# Grease and Charge: Designing a Nanobody Against MazF

The target is the mRNA interferase MazF from Actinomycetes, and the sequence used here may be one domain of it.

Target: MVNPRFGEVWNAPSGSVLPGGMLCLIVSSDDFNRIRRQYVIVEVVADQLSGDAIICDLGPIGVALTGAPFTVGSSWFAEAESPLAVLDKPIARRAADQIRAILGP

The chosen site poses a mixed chemical problem. Its middle is greasy, with P60, I61, L84, A85 and V86 close together and L23 nearby. Around that patch sit acidic residues, D47, D57, E81 and D88, along with polar N11 and stretches of exposed backbone. A binder has to cover the grease without leaving the charged and polar groups unanswered.

The starting binder is a nanobody, numbered here sequentially along its chain rather than by an antibody scheme.

Starting binder: QVQLQESGGGLVQAGGSLRLSCVASGRIDSSILMVWFRQAPGKERKFVAAIRGDKTLYAESVKGRFTISRDNAKNTVHLQMNSLKPEDTAVYYCHSLNLRTREQYWGKGTQVTVSS

The two are predicted to dock like this:
Amino acid sequence: MVNPRFGEVWNAPSGSVLPGGMLCLIVSSDDFNRIRRQYVIVEVVADQLSGDAIICDLGPIGVALTGAPFTVGSSWFAEAESPLAVLDKPIARRAADQIRAILGP
Amino acid sequence: QVQLQESGGGLVQAGGSLRLSCVASGRIDSSILMVWFRQAPGKERKFVAAIRGDKTLYAESVKGRFTISRDNAKNTVHLQMNSLKPEDTAVYYCHSLNLRTREQYWGKGTQVTVSS
């Protein structure tokens, strides 16, 4: 059983019709992830698309679509074995901060 | 199917340097993320550095000491490891991920041992 953690980038299946899965960054805290067995994630894409409003640059990994976070359950990672990358905390924190900034006071 | 082969590991004293190489059997184009991981005994595998095109990313623990680079003509990625510390001791693995197809491959690893 895998245990995705804050700041990890995973190749996680989004469903049977999307072979190869979805690249995602875990932005929820380790405590939330463990207690809820749920994960707040953002999609990671190879290159910034035209017209993107809120993104976080992850360098060679791509860009995180921090303007569109969503929650998934543990089944999202059922076929995954390990993270593809682990961001250092300052980079992961910048992505989380962008998400915090879109939330109302 | 891509095959990855690491080389350049060995035993080195603290403060020393090693240069790791990872040769890919297939072309490394702009969609291919090349990653170095390391795993110490009894520990989980940890990210070290990544490169795609001209962009690089480093784990904080190696920043300023390690340099990832690529040689497009030889389909090779290098990890120059300077100022080595005993905590850098691990098996180092090369990994490739195609960001468009999500195909991924792992090398067999090369041992790096840093003595005090």
């Amino acid at each position: 059983m895998v245990n995705p953690r804050f700041g990890e980038v995973w190749n996680a299946p989004s469903g049977s019709v999307l072979p190869g899965g979805m690249l995602c960054l875990i932005v929820s805290s380790d405590d939330f992830n463990r207690i809820r067995r749920q994960y707040v994630i953002v999609e990671v894409v190879a290159d910034q698309l035209s017209g993107d409003a809120i993104i976080c640059d992850l360098g060679p990994i791509g860009v995180a679509l921090t303007g569109a976070p969503f929650t998934v359950g543990s089944s999202w990672f059922a076929e995954a074995e390990s993270p593809l990358a682990v961001l250092d905390k300052p980079i992961a924190r910048r992505a989380a901060d962008q998400i915090r900034a879109i939330l109302g006071p | 199917q891509v095959q990855l082969q690491e080389s350049g590991g060995g035993l080195v004293q603290a403060g020393g340097s090693l240069r790791l190489s990872c040769v890919a059997s297939g072309r490394i184009d702009s969609s291919i993320l090349m990653v170095w991981f390391r795993q110490a005994p009894g520990k989980e595998r940890k990210f070290v550095a990544a490169i795609r095109g001209d962009k690089t990313l480093y784990a904080e623990s190696v920043k300023g000491r390690f340099t990832i680079s690529r040689d497009n003509a030889k389909n090779t990625v290098h990890l120059q490891m300077n100022s080595l510390k005993p905590e850098d001791t691990a098996v180092y693995y090369c990994h490739s991920l195609n960001l468009r197809t999500r195909e991924q491959y792992w090398g067999k690893g090369t041992q790096v041992t840093v003595s005090s």

In its modelled complex, L33 in CDR1 and L57 in CDR2 cover P60 and I61, while framework residues F37 and F47 rest on L84 and on A85 and V86. R52 reaches the backbone of A46 and P60. In CDR3, L97 meets L84, L99 meets A46, and R102 hydrogen-bonds to N11.

Everything below is computed, not measured: a structure prediction model supplied the complexes, and each effect comes from comparing its interface scores. Each candidate is compared with the reference, meaning the best design so far.

## I51F

I51 lies in CDR2, where it makes only marginal contact with the target's P60. The substitution swaps a branched aliphatic side chain for an aromatic ring.

If I51F is made, binding to the target is predicted to be better, so F51 enters the reference. The contacts offer little explanation: F51 touches P60 as lightly as I51 did. The one gain is elsewhere, where the binder's L97 now reaches L23.

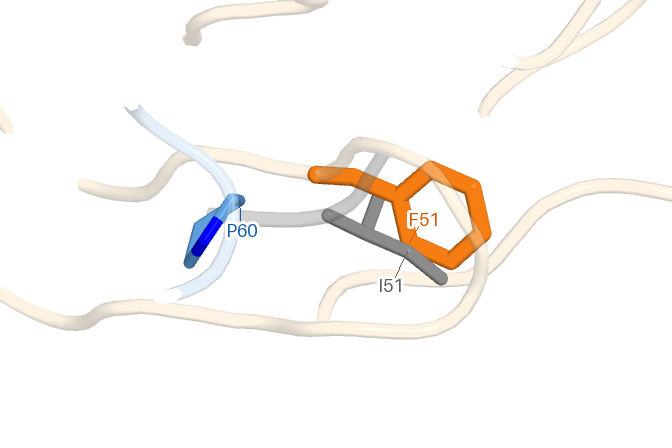
Close-up of I51F beside target residue P60, with the old side chain in gray, the new one in orange and the target in blue. Only one of the repeated predictions is pictured each time, with dashes for its possible hydrogen bonds; a bond that most other predictions lack is treated as absent in the text.

## L33M and L57I

Both leucines cover the target's P60 and I61, L33 from CDR1 and L57 from CDR2. L33 also touches L84. Both replacements are hydrophobic.

Assessed together, L33M and L57I leave the binder far behind the reference, by prediction, and the reference stands. M33 keeps P60 and I61 but loses L84, while I57 keeps only P60. The greasy patch is probably less well covered, though this pair cannot say which change matters more.

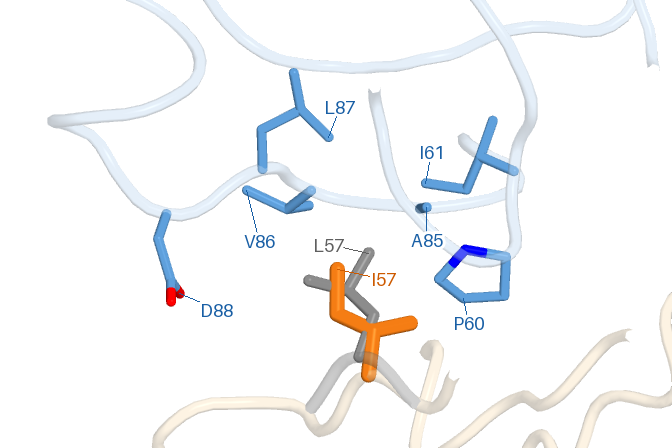
Close-up of L57I with target residues P60, I61, A85, V86, L87 and D88.

## K55H

K55, in CDR2, forms a salt bridge with the target's D57 and lies against G59 and P60. Histidine is also a polar ring, but it is mostly uncharged at neutral pH.

Against the target, the K55H variant is predicted to perform far worse than the reference, which is kept. H55 still rests on G59 and P60, but the salt bridge is gone. R52 also loses one with D47, and a new L97 contact with L84 does not make up the difference. The likely reason is that acidic D57 loses its positive partner.

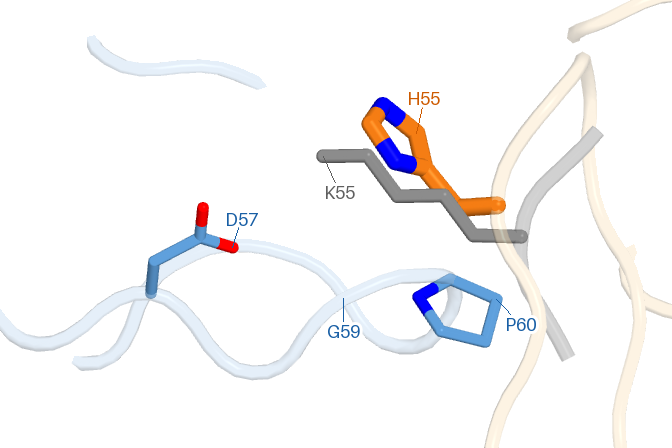
Close-up of K55H with target residues D57, G59 and P60.

## S31D, L33P and L97M

S31 in CDR1 has no steady contact with the target. L33 covers P60, I61 and L84, and L97 in CDR3 sits on L23.

Incorporating all three is predicted to reduce affinity greatly, and the reference is unchanged. D31 still finds no steady partner, and P33 only grazes P60. M97 actually adds L84 to its L23 contact. Elsewhere, R52 loses its hydrogen bond to the P60 backbone and L57 loses I61, while A50 gains P60. The thinner cover at position 33 may contribute, but the three changes are not separated.

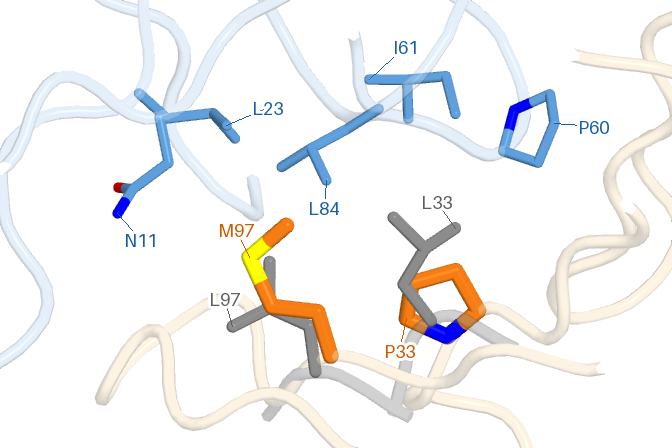
Close-up of L33P and L97M with target residues N11, L23, P60, I61 and L84.

## K55A and L99P

This candidate replaces K55, with its D57 salt bridge and its contacts to G59 and P60, by a small neutral residue. It also replaces L99, the CDR3 leucine resting on A46, by proline.

Carrying K55A and L99P, the binder is expected to bind far worse than the reference, which stays in place. The model does not place either new residue reliably, so there are no contacts to interpret. Alanine certainly cannot supply lysine's charge, but the share due to L99P remains unknown.

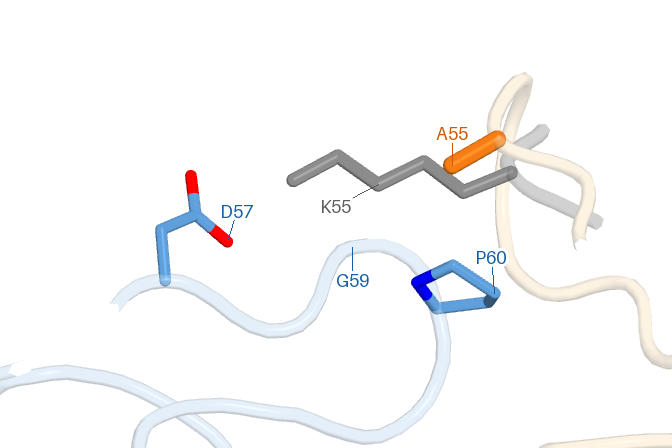
Close-up of K55A with target residues D57, G59 and P60.

## L97F and R102Y

Two CDR3 positions become aromatic. L97 rests on the target's L23, and the side chain of R102 hydrogen-bonds to the backbone of G21.

Scored as a pair, L97F and R102Y get the verdict of a predicted gain, and both join F51 in the reference. F97 touches N11, L23 and L84. Y102 spreads across N11, G20, G21, M22 and L23, and its side chain hydrogen-bonds to the L23 backbone. Broad aromatic faces plausibly suit this mostly nonpolar stretch, but the credit belongs to the pair.

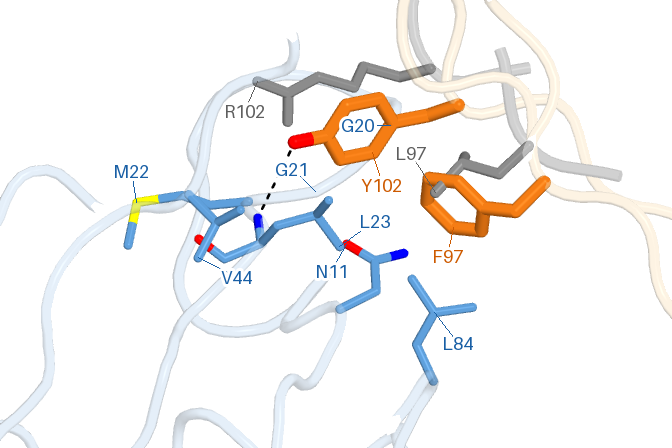
Close-up of L97F and R102Y with target residues N11, G20, G21, M22, L23, V44 and L84.

## L33P, T56V and L57F

L33 covers P60, I61 and L84, and L57 covers P60, I61 and L87. T56, between them in role but in CDR2 by sequence, only brushes P60.

If these three substitutions are made, binding is likely to be far poorer, according to the prediction, and the reference holds. None of the new residues has a dependable modelled position. Disturbing two leucines that cover the same patch is a reasonable suspect, but the individual effects cannot be pulled apart.

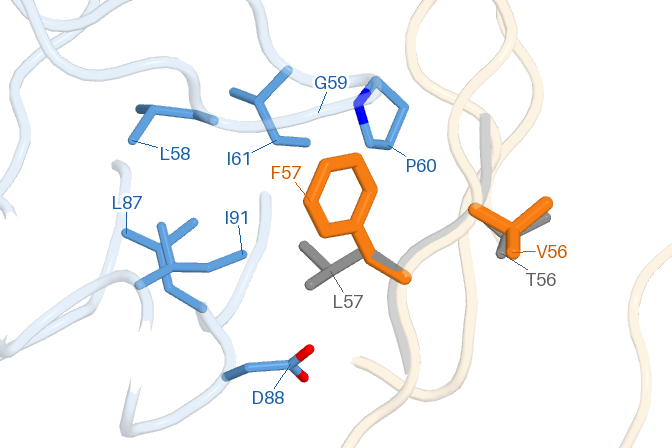
Close-up of T56V and L57F, laid onto the earlier design's pose, with target residues L58, G59, P60, I61, L87, D88 and I91.

## A50Y

A50 sits in CDR2, lightly touching P60 and I61. Tyrosine puts a large ring where there was a single methyl group.

Assessed alone, A50Y is predicted to underperform the reference by a wide margin, and A50 is retained. The new side chain has no trustworthy placement. Its size is the likeliest problem, since this spot lies close to the target and next to residues that already cover the patch.

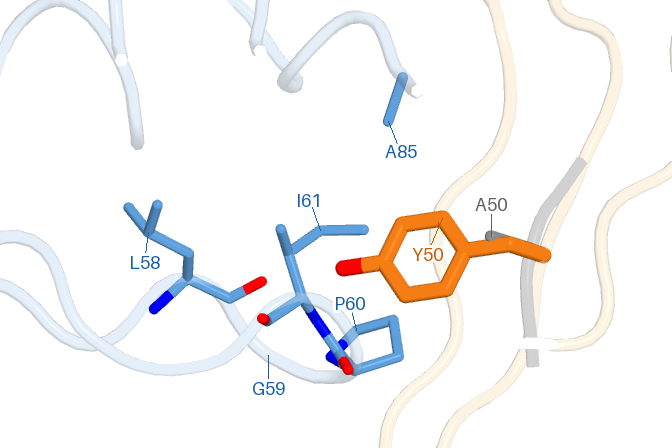
Close-up of A50Y, laid onto the earlier design's pose, with target residues L58, G59, P60, I61 and A85.

## L57I

Here the CDR2 leucine that covers P60, I61 and L87 changes by itself. Isoleucine has the same atoms, differently branched.

Against the target, the L57I variant is predicted to perform far worse than the reference, so L57 stays. I57 keeps P60 but loses both I61 and L87. Side-chain shape, rather than greasiness, seems to matter here. The result also shows that this change can be severely harmful without L33M beside it.

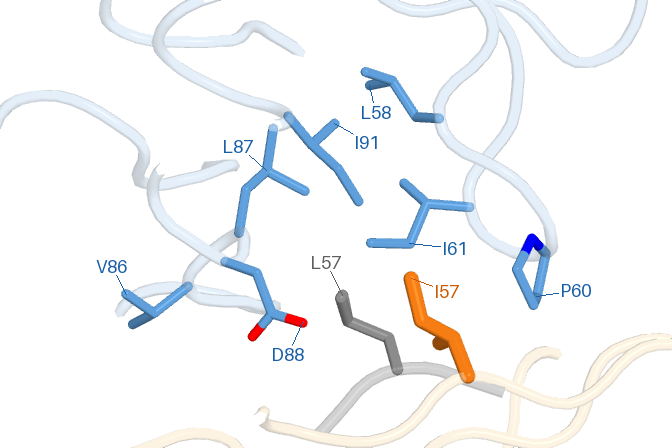
Close-up of L57I with target residues L58, P60, I61, V86, L87, D88 and I91.

## V35I

V35, at the end of CDR1, makes slight contact with the target's L84. Isoleucine is one carbon larger.

Incorporating V35I is not expected to alter affinity appreciably, and the reference keeps V35. I35 does rest more fully on L84, but this bit of extra hydrophobic contact brings no clear predicted benefit.

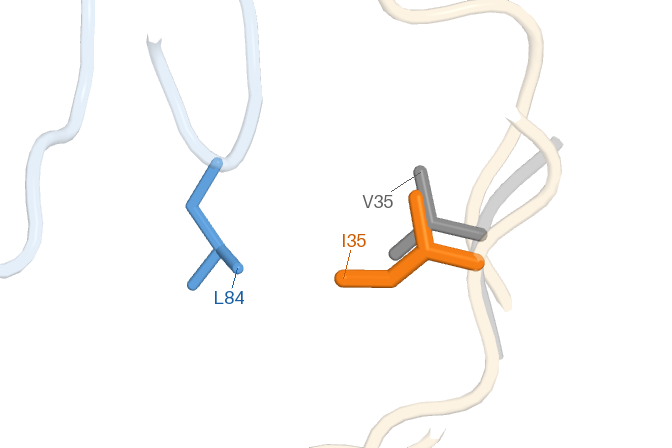
Close-up of V35I with target residue L84.

## F51I, R100Y and Y102R

F51 barely meets P60, and R100 in CDR3 has no steady contact. Y102 covers N11, G20, G21, M22 and L23 and hydrogen-bonds to the L23 backbone. Two of these substitutions restore starting residues; R100Y is new.

Carrying all three, the binder is predicted to bind about as well as the reference, which does not change. I51 still only grazes P60. Y100 rests on A46 and hydrogen-bonds to D47. R102 hydrogen-bonds to N11 and to the backbone of A12 and M22, but packs only on M22. New contacts at 100 may be offsetting lost ones at 102, though that is only one reading.

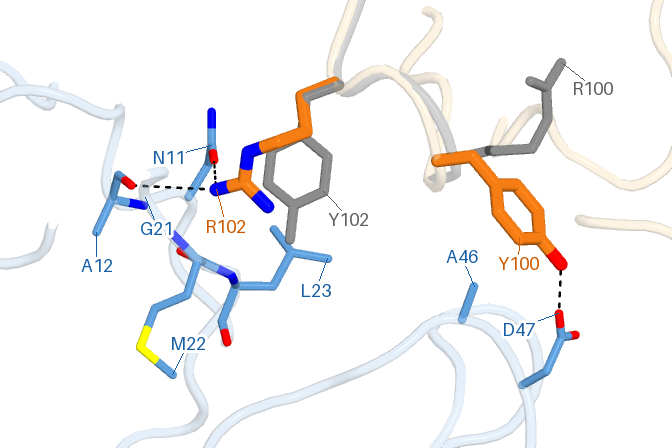
Close-up of R100Y and Y102R with target residues N11, A12, G21, M22, L23, A46 and D47.

## F51I, F97Y and R100Y

Y102 is left in place this time. F51 brushes P60, F97 covers N11, L23 and L84, and R100 has no steady partner.

Scored together, these three earn the verdict of a predicted gain, and the reference now carries I51, Y97, Y100 and Y102. Y97 keeps L23 and L84, and its side chain hydrogen-bonds to the G21 backbone. Y100 rests on A46 and hydrogen-bonds to D47. Y102 gains P19 but gives up N11, G20 and its bond to the L23 backbone. Tyrosine's mix of ring and hydroxyl plausibly suits this greasy, polar-edged surface, but no single change can claim the gain.

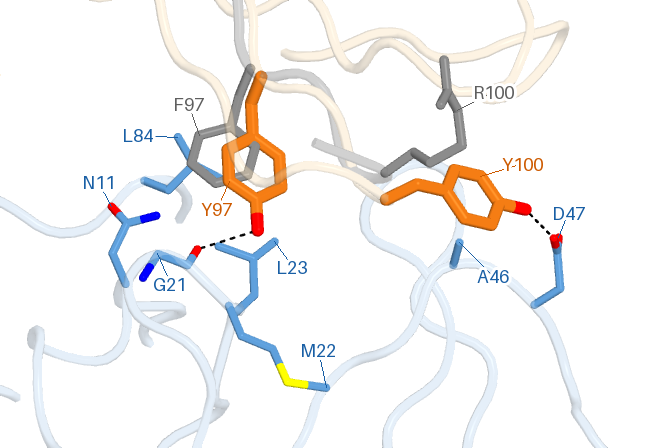
Close-up of F97Y and R100Y with target residues N11, G21, M22, L23, A46, D47 and L84.

## Y97I

Y97 covers L23 and L84 and hydrogen-bonds to the backbone of G21. Isoleucine stays hydrophobic but has neither ring nor hydroxyl.

If Y97I is made, binding is predicted to be far poorer, and Y97 remains. I97 touches only L84. Y102 picks up L23 but drops P19. The loss of both the ring's reach and the hydrogen bond is the probable cause.

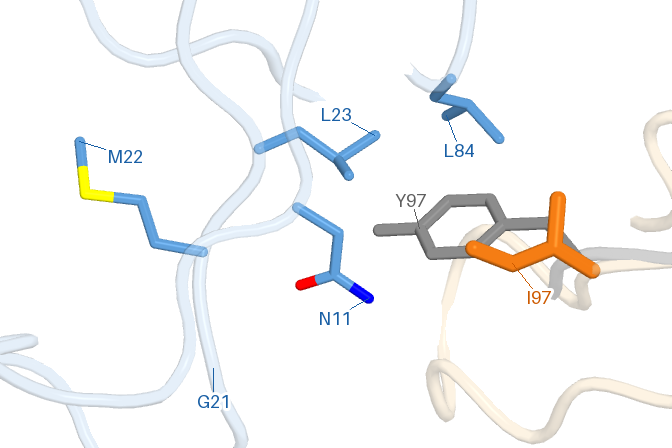
Close-up of Y97I with target residues N11, G21, M22, L23 and L84.

## Y97N and Y102Q

Both CDR3 tyrosines become polar amides. Y97 has the contacts just described, and Y102 covers P19, G21 and M22.

Assessed as a pair, Y97N and Y102Q are predicted to fall far short of the reference, which is kept. N97 merely skims N11, L23 and L84, and Q102 loses P19. A new hydrogen bond from Q104 to N11 does not compensate. Small polar groups probably cover this surface poorly, but the two losses are not separated.

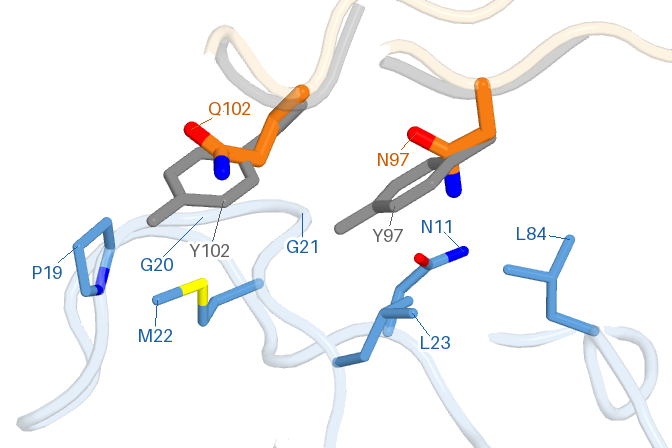
Close-up of Y97N and Y102Q with target residues N11, P19, G20, G21, M22, L23 and L84.

## L57G and Y97L

L57 covers P60 and I61, and Y97 covers L23 and L84 while bonding to the G21 backbone. Glycine removes one side chain entirely; leucine returns position 97 to its starting residue.

Against the target, the double variant is predicted to perform far worse than the reference, so neither change is kept. G57 just grazes P60, and L97 holds only L84. L33 also loses L84, while Y102 trades P19 for G20 and L23. Lost hydrophobic cover is the likely theme, with the blame shared.

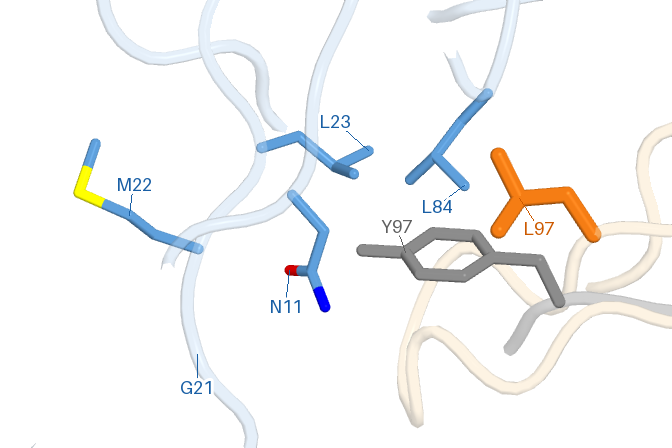
Close-up of Y97L with target residues N11, G21, M22, L23 and L84.

## L33H and L99N

L33 covers P60, I61 and L84, and L99 rests on A46. Both become polar.

Incorporating L33H and L99N is predicted to reduce affinity strongly, leaving the reference as it was. Neither new residue is placed with confidence. Polar side chains facing nonpolar neighbors are a plausible cause, but the contributions stay tangled.

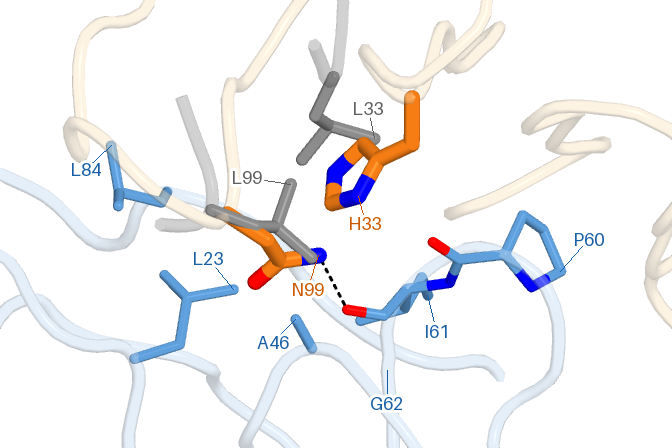
Close-up of L33H and L99N with target residues L23, A46, P60, I61, G62 and L84.

## The best design

The best design is the one that emerged from F51I, F97Y and R100Y. It differs from the starting binder by L97Y, R100Y and R102Y, since position 51 is isoleucine again, and it is predicted to be far better than that start.

Final binder: QVQLQESGGGLVQAGGSLRLSCVASGRIDSSILMVWFRQAPGKERKFVAAIRGDKTLYAESVKGRFTISRDNAKNTVHLQMNSLKPEDTAVYYCHSYNLYTYEQYWGKGTQVTVSS

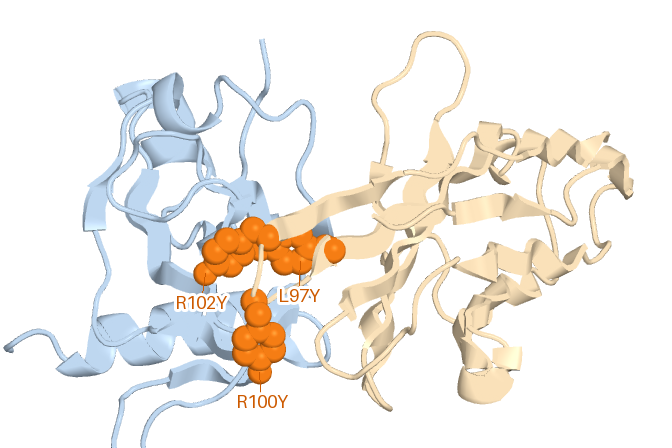
The whole final complex, with the target in pale blue, the binder in pale orange and the side chains that differ from the start as orange spheres.

## What this target wants from a binder

The predictions favor a hydrophobic core over P60, I61 and L84. Leucine at 57 has the clearest support, because even isoleucine alone is costly. Leucine at 33 looks valuable too, although every change there came with others. Position 50 is best kept small, and V35 has some freedom.

Next to that core, the predictions favor a positive charge at 55 to face D57: histidine alone fares badly, and alanine fared badly in company. R52, reaching the backbone of A46 and P60, was never varied, nor was F47 on A85 and V86, so their importance is inferred from contacts alone.

In CDR3, an aromatic residue at 97 is favored, with tyrosine in the best design and isoleucine clearly poor. Tyrosine at 100 gives A46 and D47 a partner, and tyrosine at 102 covers P19, G21 and M22, but both arrived alongside other changes, and arginine at 102 once held level in company. Leucine at 99 rests on A46 and is prudent to keep, though its replacements were never tested alone. Position 51 remains unsettled.

What to avoid follows: reshaping L57, removing the charge at 55, crowding position 50, and trading the ring at 97 for a small polar or aliphatic side chain.